Recognition of a WLM domain by a helical minibinder

The target is a WLM domain-containing protein from Alphaproteobacteria. Its site combines a loop rich in proline and aromatic residues, the strand that follows it, and the neighboring helices. Every structure and outcome described here is a computational prediction that has not been checked by experiment.

Target sequence: MNANFQINVGDWKTKPAALTRLKPVSGSDYQKLRQCRWKLIKLARERPACNAYFLSLPNHRSLTSLLGDSSIWVSLVEPCPFNYGESWEAHNAIGVTALALVSGQQQLLATLVHEFAHINGVDSSGHSAELAALACGFGNWKELLTGEDDPDTPYDPSING

Starting binder sequence: MHSFFKEPTKKDVKEIVKLVREEFGNLESAYKHYLETHPELKDPRDKRILKKIYERVKKEMEK

The predicted pose of the binder on its target:
Amino acid sequence: MNANFQINVGDWKTKPAALTRLKPVSGSDYQKLRQCRWKLIKLARERPACNAYFLSLPNHRSLTSLLGDSSIWVSLVEPCPFNYGESWEAHNAIGVTALALVSGQQQLLATLVHEFAHINGVDSSGHSAELAALACGFGNWKELLTGEDDPDTPYDPSING
Amino acid sequence: MHSFFKEPTKKDVKEIVKLVREEFGNLESAYKHYLETHPELKDPRDKRILKKIYERVKKEMEK
Repeated sequence: MNANFQINVGDWKTKPAALTRLKPVSGSDYQKLRQCRWKLIKLARERPACNAYFLSLPNHRSLTSLLGDSSIWVSLVEPCPFNYGESWEAHNAIGVTALALVSGQQQLLATLVHEFAHINGVDSSGHSAELAALACGFGNWKELLTGEDDPDTPYDPSING
Repeated sequence: MHSFFKEPTKKDVKEIVKLVREEFGNLESAYKHYLETHPELKDPRDKRILKKIYERVKKEMEK
């Protein structure tokens, strides 16, 4: 039996009442997230550094384990044009924003990895969620090495996505 | 609860401008809505990035 994290299409019957900003996804947004789910499952299997980095995070789960956890739900989060995603570790809940959904598949994948790092216990006081994205192959090492857009160091998460 | 921000590229700023106009009409309304829905925004890094996003979007909208 293959279990995967769930994409909320209006079927989250146990949704906590407190998560008022999380809404179902529909149409092409659902298809985008379904494609990202399969790509992340493949990526985690093919990239040992990604799972190894996730195992080092505070809750000590590989990305493969998180992707296979059907208690985790991904929803559309109420419009906020300034950020890409939000997460509620206590509820195993992730929201992607309209910005993430229109920014291309690579950005949406990076957003999901970032939010899964928070489900895995990362807080916002360090750079661990951004480093999780880099370890999984998301982030622009070429821009960092060449200095073309935001030439700061790889350690500064304010310039890596 | 955690929010994912990043340093905006030129492309990001243009996408954010579209969303601000489409969903809120203007930047002040979008910013006010963000603050009202995120009262727990306390991380200085996140505040700095949000301020930078605001200023770059404002500049782009004034073109």

The binder has 63 residues, arranged as an N-terminal loop and three helices. The loop lies along the target's Y84 to S87 and forms backbone hydrogen bonds there. The helices gather around the target's P79, P81 and F82, while binder R45 reaches a polar patch at the target's H127 and E130. Each step mutates the reference, meaning the best binder so far, which at first is the starting sequence.

The first step is S3L/I49N, and the predicted hold on the target is far looser. Binder S3 only grazes the target's N83, G85 and E86, and I49, in binder helix 3, has no lasting contact. The variant cannot be placed reliably, so contacts do not explain the loss. A polar asparagine at 49 may disturb the binder's own fold. Neither mutation is kept.

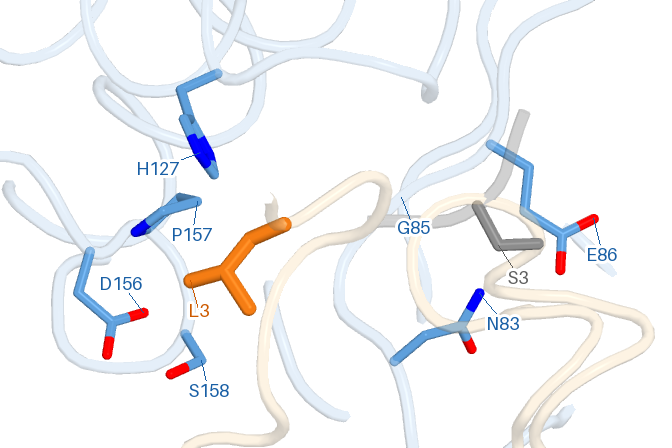
S3L overlaid on the reference pose near target N83, G85 and E86, with the old side chain gray, the new one orange and target residues blue. Here and below, any dashes link polar atoms that lie close in one sampled model; the discussion ignores those that don't recur across predictions.

Modeled next is F5I/D43P, which appears to impair binding severely. In the reference, the binder's F5 ring rests against the target's F82 and N83, and binder D43 skims the target's S124 and S125. No dependable binding mode emerges for the variant, which is set aside. Either the lost ring or a proline restricting the loop before helix 3 could be responsible.

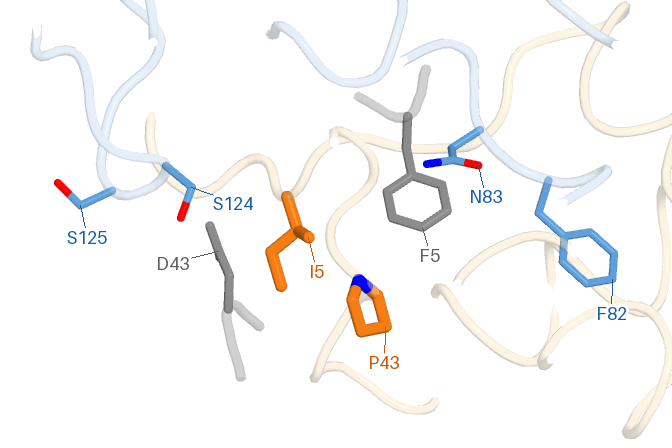
F5I/D43P overlaid on the reference pose, with target F82, N83, S124 and S125.

Predicted binding after E7F/Y31I is far worse than that of the reference. Binder E7 lies close to the target's D150, a like charge, and binder Y31 just brushes the target's F82. Removing a repulsion would ordinarily help, yet the variant has no well-defined position on the target. The original contacts offer little explanation, and the reference stands.

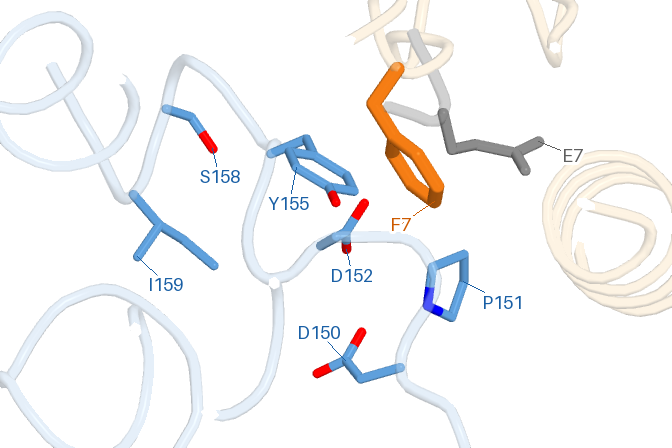
E7F with target D150, P151, D152 and Y155.

With D12W/V20A, the computed grip is much looser, and the pair is dropped. Both positions lie in helix 1, where D12 hydrogen bonds to the target's Y84 and V20 sits against the target's P81. Tryptophan cannot accept a hydrogen bond as a carboxylate does, and alanine would cover less of the proline ring. Either may matter, but the variant's placement is too uncertain to tell.

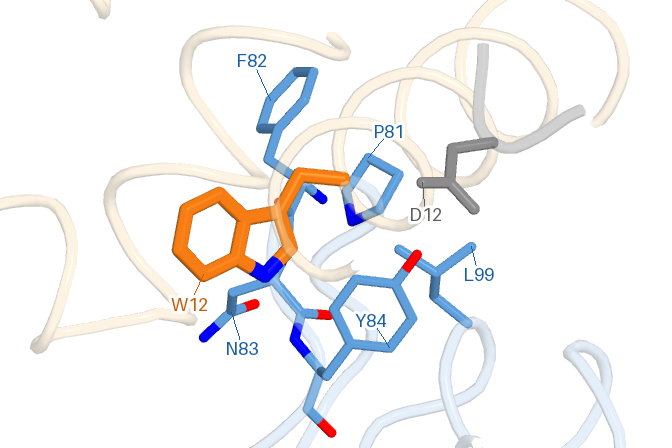
D12W overlaid on the reference pose, with target P81, F82, Y84 and L99.

The model of S3R/D43N suggests greatly impaired binding. Both residues sit in binder loops with only glancing contacts, S3 near the target's G85 and E86, and D43 near the target's S124 and S125. No reliable complex results, and the reference is unchanged. Arginine, like leucine earlier, may be too bulky beside the target strand, although neither is tested alone.

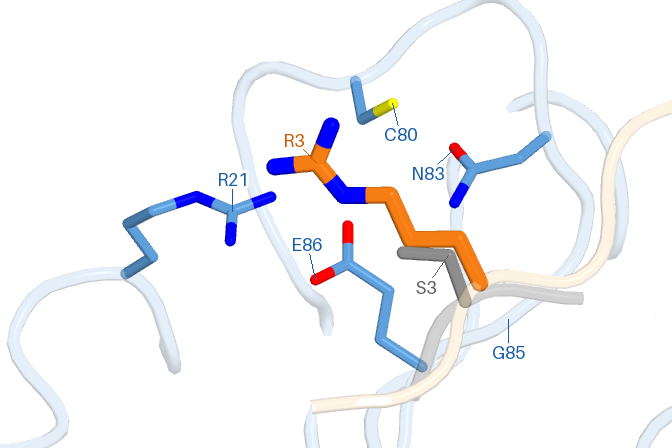
S3R with target R21, N83, G85 and E86.

After V20M/R45Q, expected binding falls far below that of the reference. Binder R45, in helix 3, hydrogen bonds to the target's H127 and G126 backbone and forms a salt bridge with its E130. Glutamine is shorter and uncharged, so it probably cannot maintain this network, while methionine at 20 might crowd the target's P81. The variant has no trustworthy pose to distinguish these causes and is discarded.

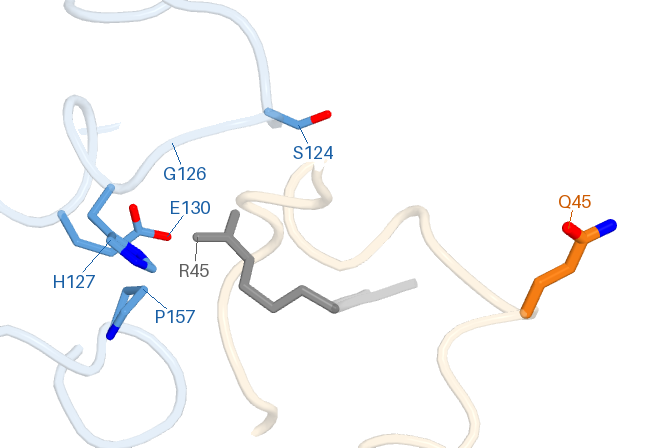
R45Q overlaid on the reference pose, with target G126, H127 and E130.

The next step, T9D/Y34V, leaves the predicted hold neither appreciably tighter nor looser. Binder loop position 9 has no persistent contact in either form. In helix 2, valine at 34 keeps the tyrosine's contact with the target's F82 but gives up its C80. Elsewhere, binder K6 gains a hydrogen bond to target Q107, and binder D12 and H33 meet target L99 and P79, respectively, while binder I16 loses target P81 and binder E23 loses target P79. These gains and losses may roughly cancel. The starting sequence remains the reference.

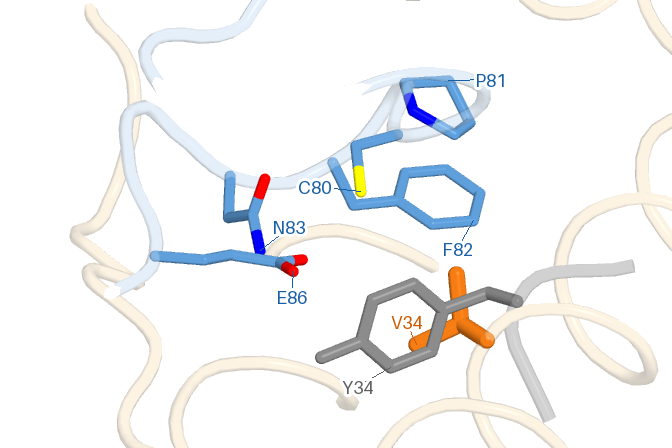
Y34V with target C80, F82 and N83.

When E7K/P8D is modeled, binding appears to suffer greatly. Lysine at 7 could in principle complement the target's D150, but no convincing arrangement is found, and the pair is not kept. Binder P8 makes no regular contact, so contacts do not account for the result. Its rigid ring may help shape the N-terminal loop.

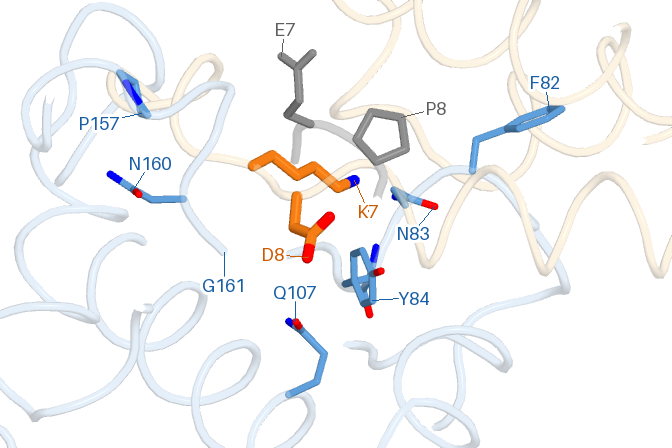
E7K/P8D overlaid on the reference pose, with target Y84, Q107 and P157.

Computed binding with H2Q/F24I is much poorer than the reference's. Binder H2 pairs its backbone with the target's S87 and lies against its H118 and D123, while F24, in binder helix 1, covers the target's P79 and P81. Flat aromatic faces suit proline rings, so isoleucine may be a poor substitute. The variant's position is unresolved, leaving the two effects inseparable, and neither mutation is retained.

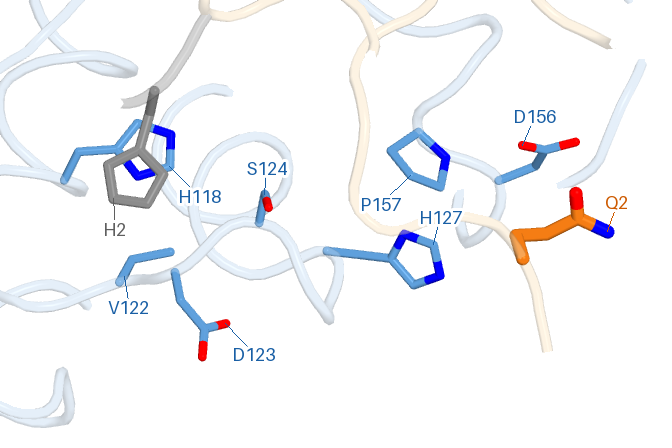
H2Q overlaid on the reference pose, with target H118, D123 and S124.

The mutations E15D/R45F give a far looser predicted hold. Binder E15, in helix 1, only skirts the target's L99 and V102, whereas binder R45 supplies the polar network around target H127 and E130. Phenylalanine offers neither a charge nor side-chain hydrogen bonds, and the variant cannot be located with confidence. This second loss involving R45 suggests that the arginine matters, though both come with another mutation. The reference stays.

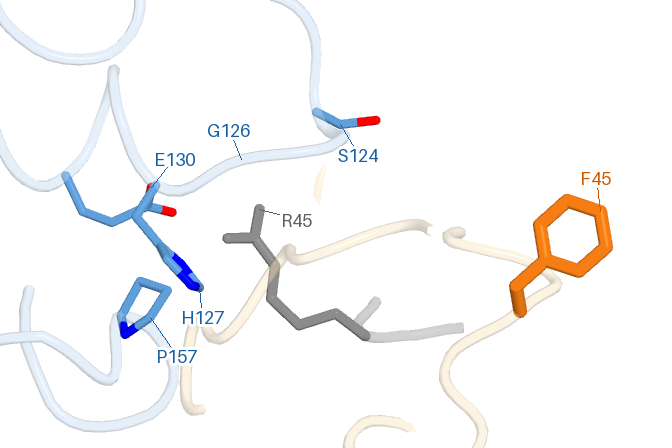
R45F overlaid on the reference pose, with target G126, H127 and E130.

In the model, F5Q/H33F appears to weaken binding sharply. Binder H33, in helix 2, lightly touches the target's E78 and P79, and glutamine at 5 puts a polar amide in place of the ring beside the target's F82. The variant yields no credible pose and is passed over. As with F5I, lost aromatic packing is a plausible but unproven cause.

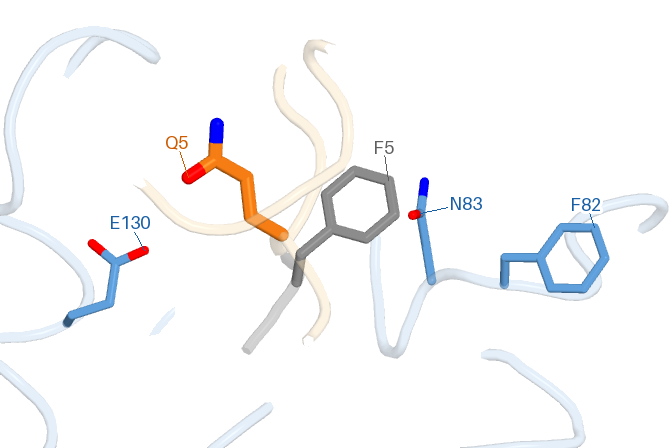
F5Q with target F82, N83 and E130.

Predicted binding after S3P/E23M is better than that of the reference. Where serine merely grazes the target strand, proline settles against its E86, and may also stiffen the binder loop in a suitable shape. Methionine at 23, in helix 1, keeps the contact with the target's P79 and offers that nonpolar ring an uncharged partner. Binder K6 and Y34 gain hydrogen bonds to target Q107 and N83, respectively, and binder H33 meets target P79, although binder I16 loses target P81. The credit cannot be divided, and both mutations enter the new reference.

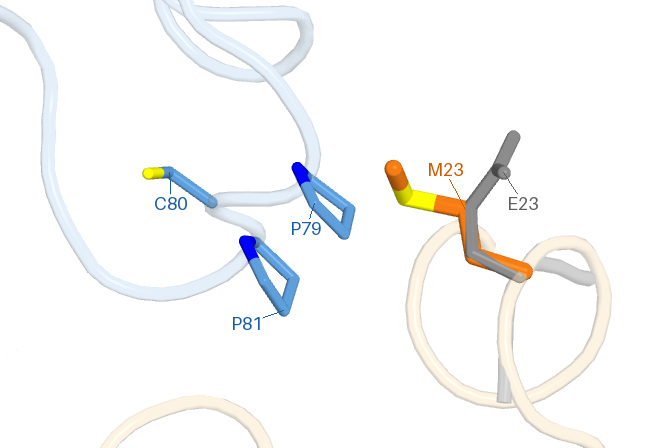
E23M with target P79, C80 and P81.

On this background, H2M/D12W makes the computed hold far looser. The mutations remove the histidine beside the target's H118 and D123 and the aspartate bonded to its Y84. No reliable placement is obtained, and the pair is rejected. Tryptophan at 12 accompanies a large loss for the second time, which suggests that its bulk fits poorly here.

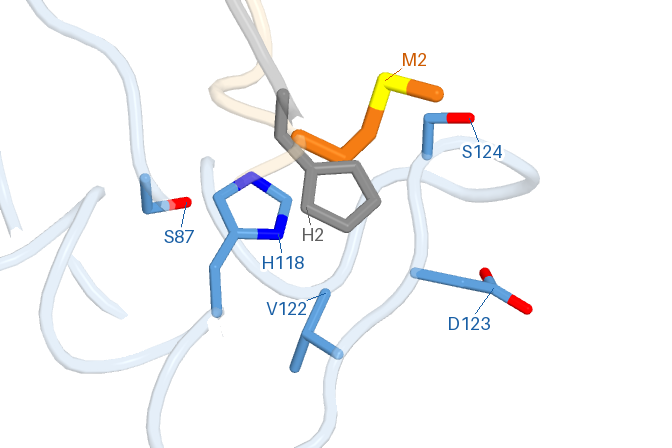
H2M overlaid on the reference pose, with target S87, H118 and D123.

Modeling K6E/I53M points to strongly impaired binding. Binder K6 lies along the target's Y84, Q107 and Y155 and hydrogen bonds to that glutamine, while glutamate hardly reaches them. In helix 3, methionine at 53 loses an already faint contact with target F82. The binder shifts, its D12 gaining a hydrogen bond to target S103 and its R45 losing one to target H127. The long aliphatic stem and donor tip of lysine probably suit this spot better than a carboxylate. The reference is retained.

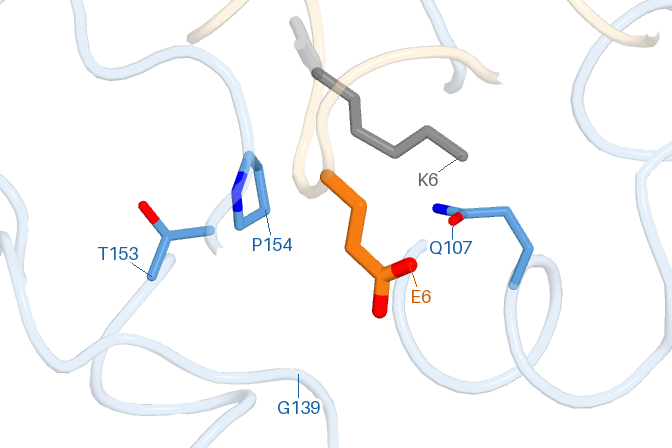
K6E, with the old binder overlaid on the new pose, near target Q107, G139, T153 and P154.

With E15L/E40D, expected binding surpasses that of the reference. Binder E15 rests against the target's V102 in that reference, and the leucine rests against the neighboring S103. Loop position 40 has no sustained contact as either acid. Leucine may be better suited than a charged group to the largely nonpolar target helix face around L99 and V102, but the small contact change does not establish this. Both mutations are carried forward.

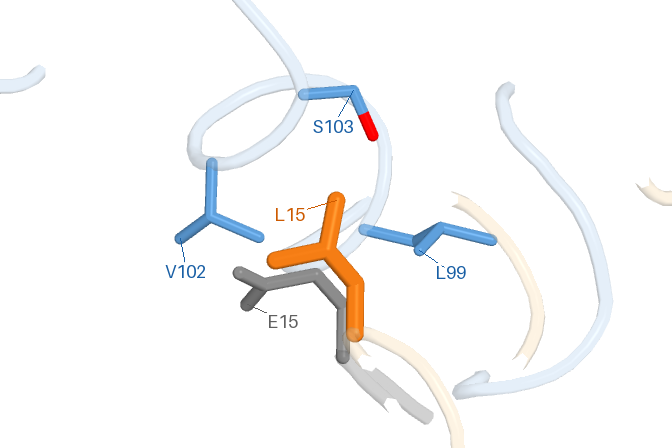
E15L with target L99, V102 and S103.

The step L19N/R48K loosens the predicted hold greatly. Binder L19, in helix 1, fits among the target's P81, A98 and L99, which asparagine scarcely touches. Position 48, in helix 3, has no stable contact before or after. Binder L15 moves from target S103 to L99, binder M23 gains target P81, and binder Y34 loses target C80. A smaller, polar residue in a hydrophobic patch is the likeliest cause, and the variant is dropped.

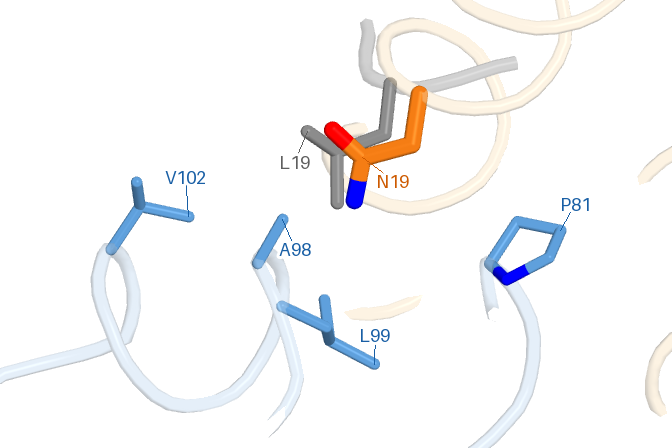
L19N with target P81, A98, L99 and V102.

As modeled, F5V/Y34M appears to impair binding. Valine at 5 keeps the target's N83 but no longer reaches its F82. Methionine at 34 still lies against both, but lacks the tyrosine's contact with target C80 and its hydrogen bond to N83. Binder P3 gains contact with target N83, while binder H2 and R45 lose hydrogen bonds to the backbones of target S87 and G126. Either aromatic ring may contribute, although the neutral result with T9D/Y34V suggests that position 34 is the more tolerant. The reference keeps both rings.

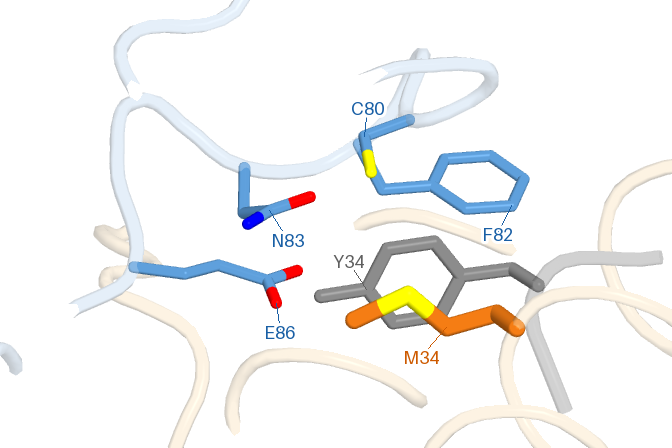
Y34M with target C80, F82, N83 and E86.

Computed binding after L19F/Y31A is worse than the reference's. Phenylalanine at 19 keeps the target's P81, A98 and L99 and adds its V102, and position 31 remains marginal to target F82. As with L19N, binder L15 moves to target L99 and binder Y34 loses target C80, while binder M23 here gains target E78 and P81. The larger ring may displace its neighbors, or alanine may weaken the packing of helix 2 within the binder. Neither mutation is adopted.

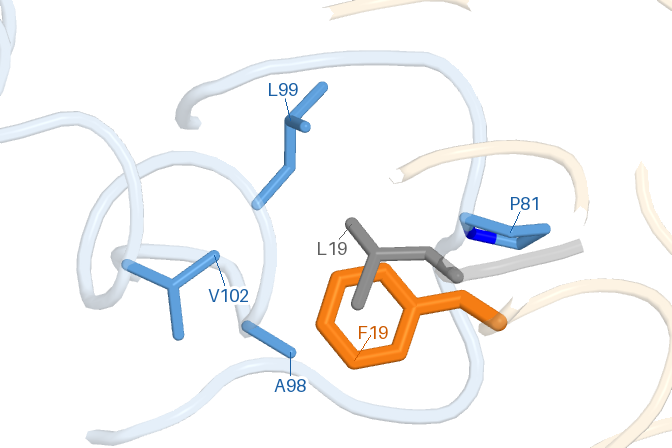
L19F with target P81, A98, L99 and V102.

With D12S/I16T, the predicted hold is tighter. Serine at 12 gives up the hydrogen bond to the target's Y84. At 16, also in helix 1, isoleucine contacts the target's F82 and L99, whereas threonine lies against its P81 and F82 and hydrogen bonds to the P81 backbone. Binder P3 gains target N83, and binder H2 releases target S87, H118 and D123. Threonine plausibly helps by satisfying a backbone carbonyl while keeping a methyl group for packing, though its effect is not isolated. This variant becomes the reference.

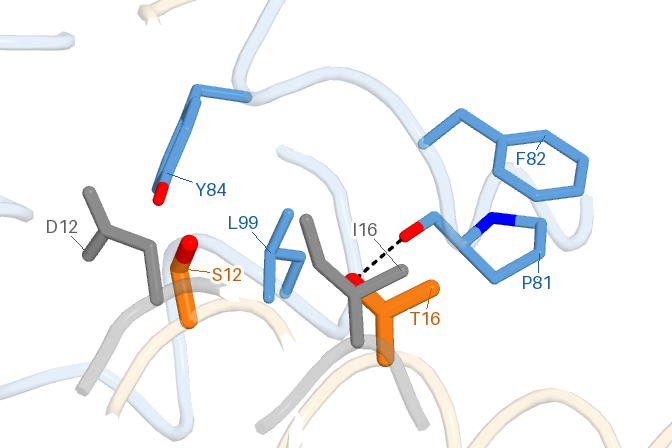
D12S/I16T with target P81, F82, Y84 and L99.

The best design overall carries S3P/D12S/E15L/I16T/E23M/E40D. It is predicted to bind far better than the starting sequence, and its interface is modeled with confidence.

Final binder sequence: MHPFFKEPTKKSVKLTVKLVREMFGNLESAYKHYLETHPDLKDPRDKRILKKIYERVKKEMEK

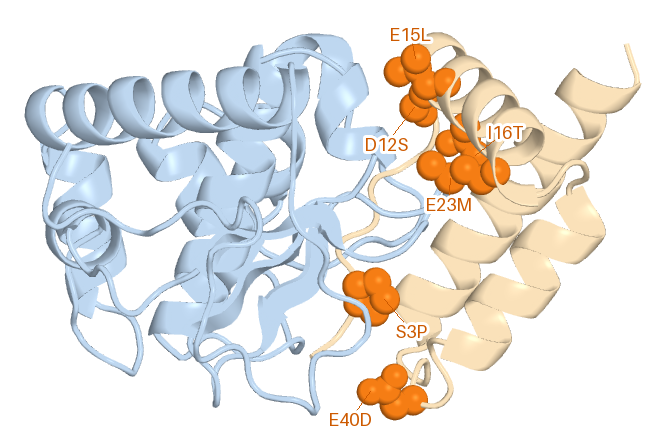
The whole final complex, with the target pale blue, the binder pale orange and the side chains that differ from the start as orange spheres.

The predictions favor a binder that surrounds the target's P79, P81 and F82 with nonpolar and aromatic side chains, here F5, L19, V20, M23, F24, L27, A30, Y34 and L50. Leucine is preferred at 19, where variants with a smaller polar residue or a larger ring both fare worse. Binder F4, never mutated, pairs its backbone with the target's Y84 and G85 and lies against its T111 and H114. Proline at 3, leucine at 15, threonine at 16 and methionine at 23 each belong to a favorable pair, without individual proof.

Around this core, the predictions favor well-placed hydrogen bonding groups: binder K6 for target Q107, binder T16 for the target's P81 backbone, and binder R45 for target H127 and the nearby backbone. A small serine is accepted at 12, so the hydrogen bond from that position appears dispensable. With the caution that every mutation is tested in a pair, the models argue against bulky residues at 3 or 12, an acid at 6, loss of the aromatic ring at 5 or 24, and an uncharged residue at 45.